Side-chain substitutions in a minibinder for a Parvularcula phosphatase

The target is a TIGR01244 family phosphatase from Parvularcula.

Target sequence: MDRPLNGRITVAGQISPDQLPAIKASGHNVLVDSRPDQEVGDDLQSERMRIAAEAAGLTFHYIPMTPGQMPEPSAVADFLAALQGGKVFAYCGGGPRAIVLASFAAAQEGKPIEEILDDARSAGIDLSPARQQLIERGASEG

Starting binder sequence: SPEFDKLPAKEKSEEAKRLVLRDPEFFKRLGKMSPAALRAELRRRGFTETQIDYIQIQIILLFMP

All structures and outcomes described here come from computer predictions, and none from experiment.

Round 1 makes Q56R+I60A in the starting binder, our first parent. Q56 rests against the target's P129, and I60 against the target's I125. With this pair in place, predicted binding falls sharply, and the model finds no reliable docked arrangement. Alanine probably leaves I125 uncovered, while arginine brings bulk and charge beside a proline, but either could be responsible.

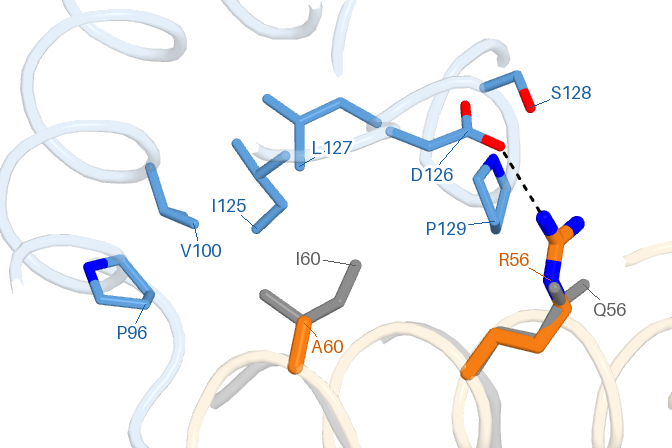
I60A and Q56R near the target's I125 and P129, with old side chains in gray, new ones in orange and target residues in blue. Only one of the repeated predictions is pictured each time, with dashes for its possible hydrogen bonds; a bond that most other predictions lack is treated as absent in the text.

Round 2 tries Y54F+L61E. Y54 lies against the target's Q133. L61 touches the target's G68, M70 and V100, and its backbone hydrogen-bonds to that of G68. The variant is predicted to underperform the parent badly and has no dependable pose. Y54F removes only a hydroxyl, so the likelier cause is glutamate, whose charge is costly to bury among nonpolar groups.

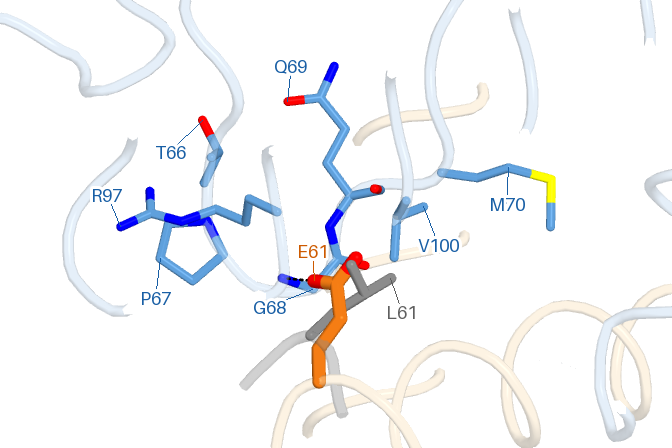
L61E beside the target's G68, M70 and V100.

Round 3 combines A9L+I57K. A9 has no lasting contact with the target, whereas I57 sits against its M70, P129 and A130. The pair is a large predicted loss for binding, and the binder cannot be placed with confidence. Lysine's charge plausibly suits this greasy patch poorly, though the larger side chain at position 9 may contribute.

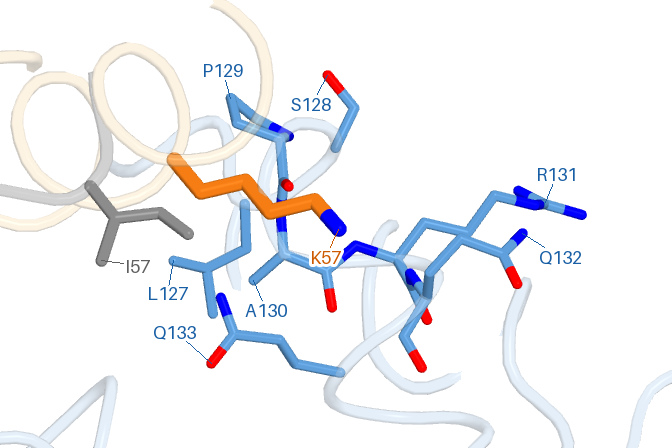
I57K near the target's P129 and A130, with the variant laid onto the earlier design's pose.

Round 4 introduces K17L+P65L. K17 hydrogen-bonds to the backbone of the target's P67 and leans on G68, while the binder's P65 only grazes the target's G94, G95 and P96. In simulations, this variant binds far less favorably than the parent, and its position is uncertain. Leucine's side chain cannot donate a hydrogen bond, so losing the link to P67 is a reasonable suspect.

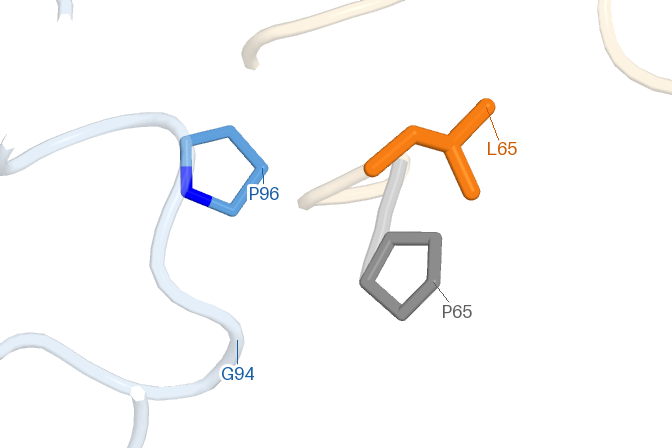
P65L beside the target's G94 and P96.

Round 5 tests K17L+I57L, changing the lysine at the target's P67 and G68 and the isoleucine at its M70, P129 and A130. If we introduce these, what the model shows is much looser binding, with no trustworthy pose. Two large drops now share K17L, which strengthens the case for lysine, although neither round changes it alone.

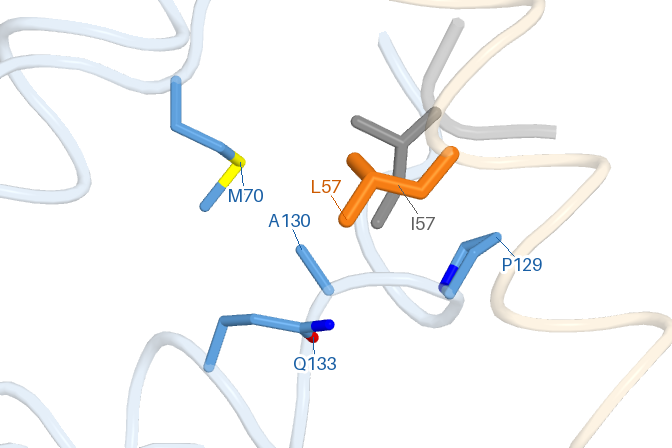
I57L among the target's M70, P129, A130 and Q133.

Round 6 makes I57M+P65Y. Again, I57 meets the target's M70, P129 and A130, and P65 skims its G94 to P96. With these substitutions in place, predicted binding stays about level, so the parent is kept. M57 retains the old contacts and also reaches the target's V100 and L127, presumably because it is long and flexible, while Y65 settles against P96. Added contacts need not bring a net gain.

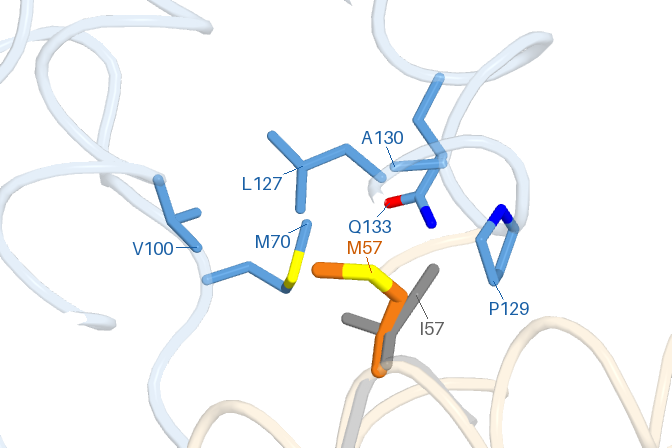
I57M among the target's M70, V100, L127, P129 and A130.

Round 7 tries I57F+Q58T. I57 occupies the target's M70, P129 and A130 patch, and Q58 touches the target's G68 and hydrogen-bonds to its backbone. This binder is predicted to underperform the parent. F57 keeps M70 and A130 and adds V100, F104 and Q133, but leaves P129, while T58 loses steady contact. Threonine is probably too short to reach G68, and the rigid ring may also fit awkwardly.

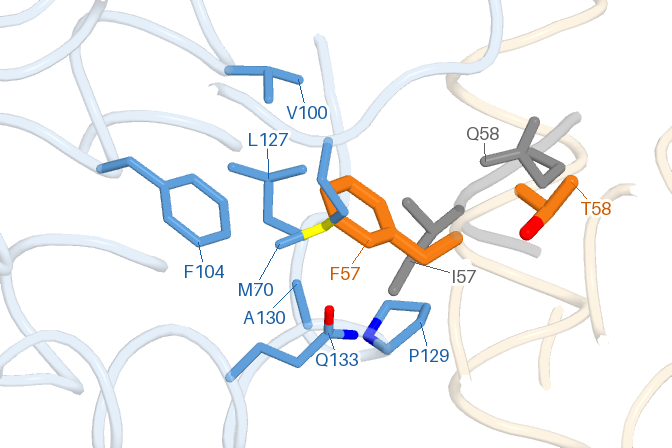
I57F and Q58T, with the target's M70, V100, F104, A130 and Q133.

Round 8 combines P35F+L61S. P35 brushes the target's D126, and L61 nestles against its G68, M70 and V100. The combination is a large loss for computed binding and yields no convincing complex. Small, polar serine would likely leave leucine's space unfilled, though replacing a proline with a bulky ring could also disturb the binder.

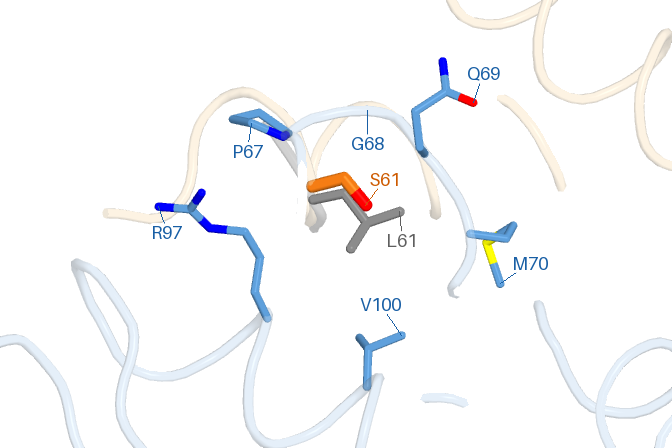
L61S near the target's G68, M70 and V100.

Round 9 introduces I57N+Q58H, replacing the isoleucine on the target's M70, P129 and A130 and the glutamine bonded to its G68. In simulations, the variant binds much less favorably than the parent and lacks a well-defined pose. Asparagine puts a polar amide on a nonpolar surface, and histidine may miss glutamine's hydrogen-bond geometry. The two effects cannot be separated.

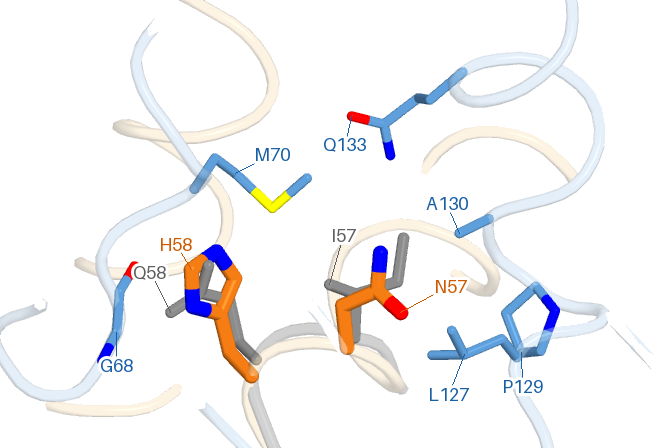
I57N and Q58H near the target's G68, M70, P129 and A130, with the variant laid onto the earlier design's pose.

Round 10 tests A9T+I57M. A9 makes no stable contact, and I57 lies on the target's M70, P129 and A130. If we introduce this pair, what the model shows is tighter binding, and the variant becomes the parent. T9 touches the target's Q133 and hydrogen-bonds to E136, while M57 again extends to V100 and L127. Since I57M gave no gain alongside P65Y, threonine's new bond may make the difference. Alternatively, P65Y may have masked a benefit from methionine.

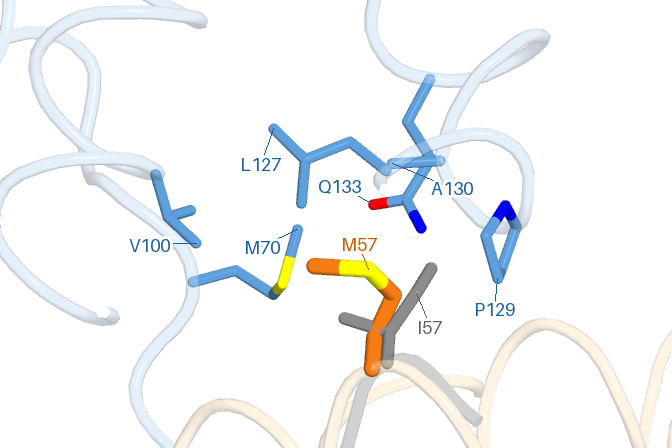
I57M with the target's M70, V100, L127, P129, A130 and Q133.

Round 11 makes Q56F+L61W in this new parent. Q56 contacts the target's P129, and L61 its G68, M70 and V100. With these in place, predicted binding falls steeply, and no credible pose emerges. Both replacements are large and aromatic. Tryptophan may simply overfill leucine's space, though phenylalanine could also crowd P129.

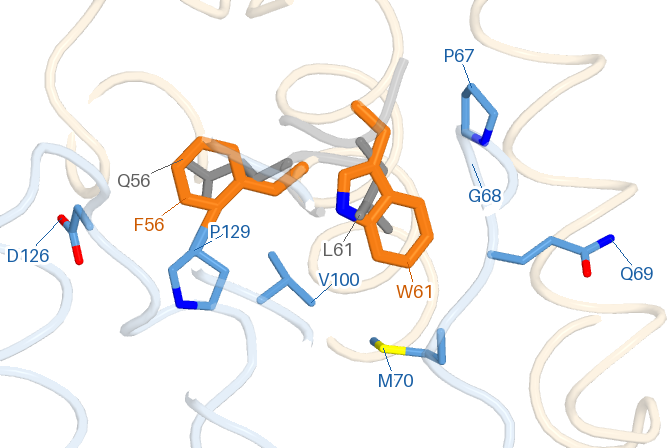
L61W and Q56F near the target's G68, M70, V100 and P129.

Round 12 tries L61H+L62Y. L61 bridges the target's G68, M70 and V100, and L62 covers its P67 and G68. The binder is predicted to underperform the parent by a wide margin, and its pose shifts. H61 touches only P67 and G68, without the backbone hydrogen bond, and Y62 hardly reaches P67. Farther away, T9 loses Q133 and E136, and K17 loses its bond to P67. A poor local fit seems to unseat distant contacts too.

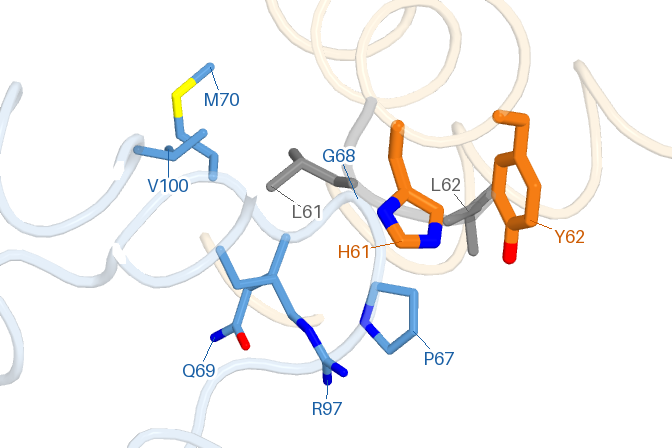
L61H and L62Y beside the target's P67, G68, M70 and V100.

Round 13 combines D53Y+M64V. D53 rests on the target's P129, and M64 on its P96 and I125. This pair is a large predicted loss for binding, leaving the binder's placement unresolved. Short, branched valine may not reach the target as methionine does, or tyrosine may be too bulky beside P129.

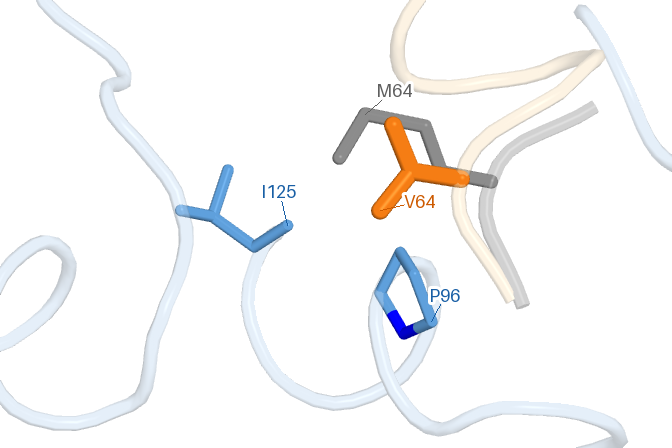
M64V near the target's P96 and I125.

Round 14 introduces Y54L+L61M. Y54 lies along the target's Q133, and L61 against its G68, M70 and V100. In simulations, the variant binds far less favorably than the parent. L54 scarcely meets Q133. M61 keeps V100 and G68, including the backbone bond, but trades M70 for R97, and the binder's P65 gains backbone hydrogen bonds to the target's G93 and R97. Losing M70 may matter, but the contacts do not fully explain so large a drop.

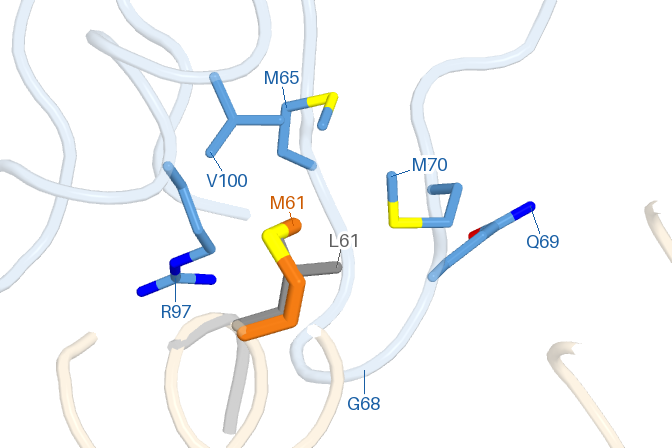
L61M among the target's G68, M70, R97 and V100.

Round 15 tests T48S+Q51E, at positions with no persistent target contact. If we introduce them, what the model shows is essentially steady binding, and the parent stays. Neither S48 nor E51 engages the target, which probably explains why even an added charge makes little difference.

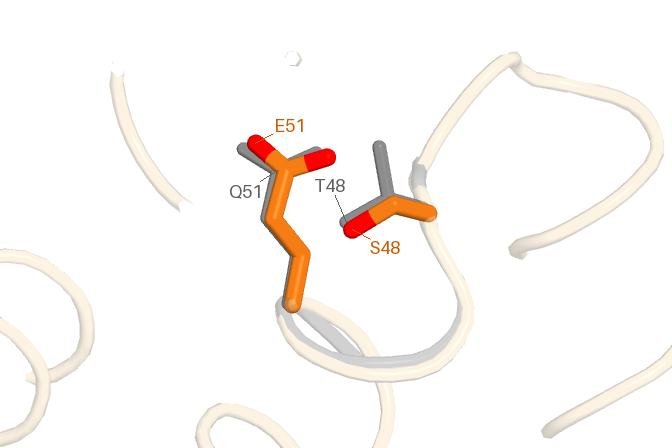
T48S and Q51E, with no target residue close enough to be drawn.

Round 16 makes K10H+Y54H. In the parent, K10 forms a salt bridge with the target's E72, and Y54 contacts its Q133. With both in place, predicted binding stays roughly level, and the parent is retained. H10 gives up the bridge, and H54 only skims Q133. These contacts therefore look dispensable, which also points toward L61M as the larger problem in round 14.

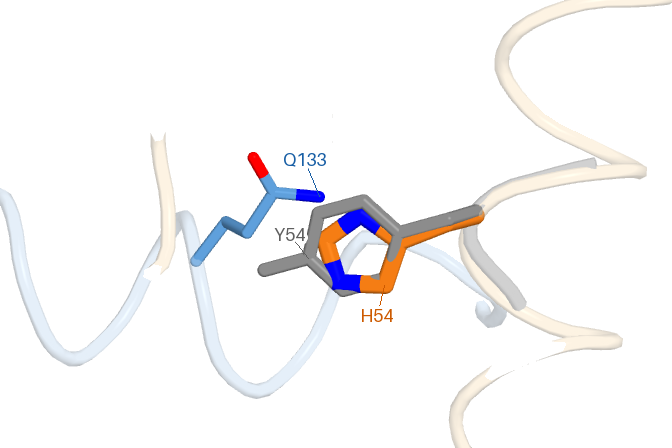
Y54H beside the target's Q133.

Round 17 tries S13N+M64E. S13 lightly touches the target's M70 and Q133, and M64 lies on its P96 and I125. The variant is predicted to outperform the parent and replaces it. N13 presses against M70 and hydrogen-bonds to Q133. E64 leaves I125, contacts G94, P96 and R97, hydrogen-bonds to the G94 backbone and forms a salt bridge with R97. Phosphatase loops of this kind commonly hold phosphate, so a carboxylate plausibly suits the site. Either substitution, or both, could supply the gain.

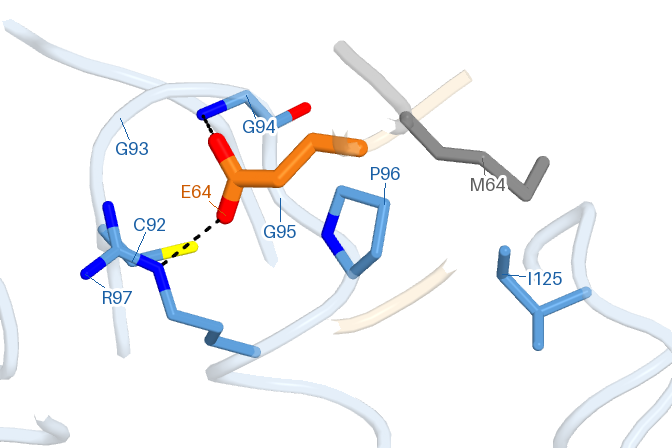
M64E beside the target's G94, G95, P96 and R97.

Round 18 combines L61K+L62H. L61 still meets the target's G68, M70 and V100, and L62 its P67 and G68. The pair is a large loss for predicted binding, with no reliable docking. Swapping two leucines for charged and polar side chains likely spoils the nonpolar fit against this loop.

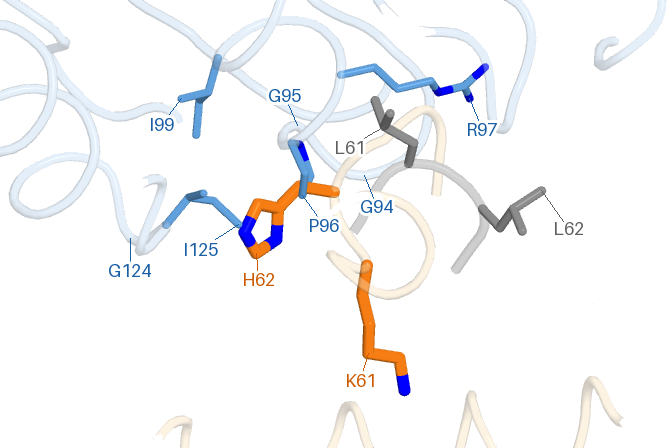
L61K and L62H with the target's G94, P96, R97 and I125, the variant laid onto the earlier design's pose.

The best design overall comes from round 17 and carries A9T+S13N+I57M+M64E. It is predicted to bind far better than the starting binder, with a confidently modelled interface.

Final binder sequence: SPEFDKLPTKEKNEEAKRLVLRDPEFFKRLGKMSPAALRAELRRRGFTETQIDYIQMQIILLFEP

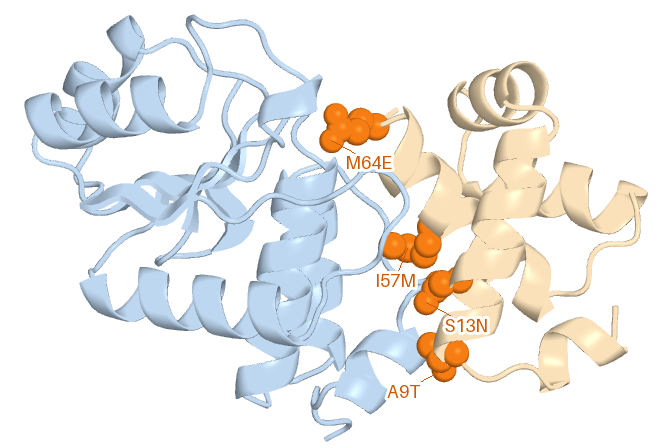
The whole final complex, with the target in pale blue, the binder in pale orange and side chains that differ from the start as orange spheres.

The predictions favor a nonpolar center, supplied by one binder helix. Position 57 suits methionine or isoleucine against the target's M70, P129 and A130, with methionine also reaching V100 and L127. Position 61 appears to need leucine against the target's G68, M70 and V100: every replacement comes with a large predicted loss, though always beside a second substitution. The binder's I60 and L62 are best kept to cover the target's I125 and P67.

Around that center, the predictions favor polar side chains with specific partners. The binder's K17 and Q58 bond to the target's backbone at P67 and G68, T9 and N13 bond to its E136 and Q133, and E64 pairs with its R97 and G94. Binder positions 10, 48, 51 and 54 tolerate at least modest changes. The patterns to avoid, as far as paired substitutions can show, are charged or polar groups at 57 and 61, large rings at those positions, bulkier residues at 53 and 56 beside the target's P129, and side chains that give up the hydrogen bonds to its P67 and G68.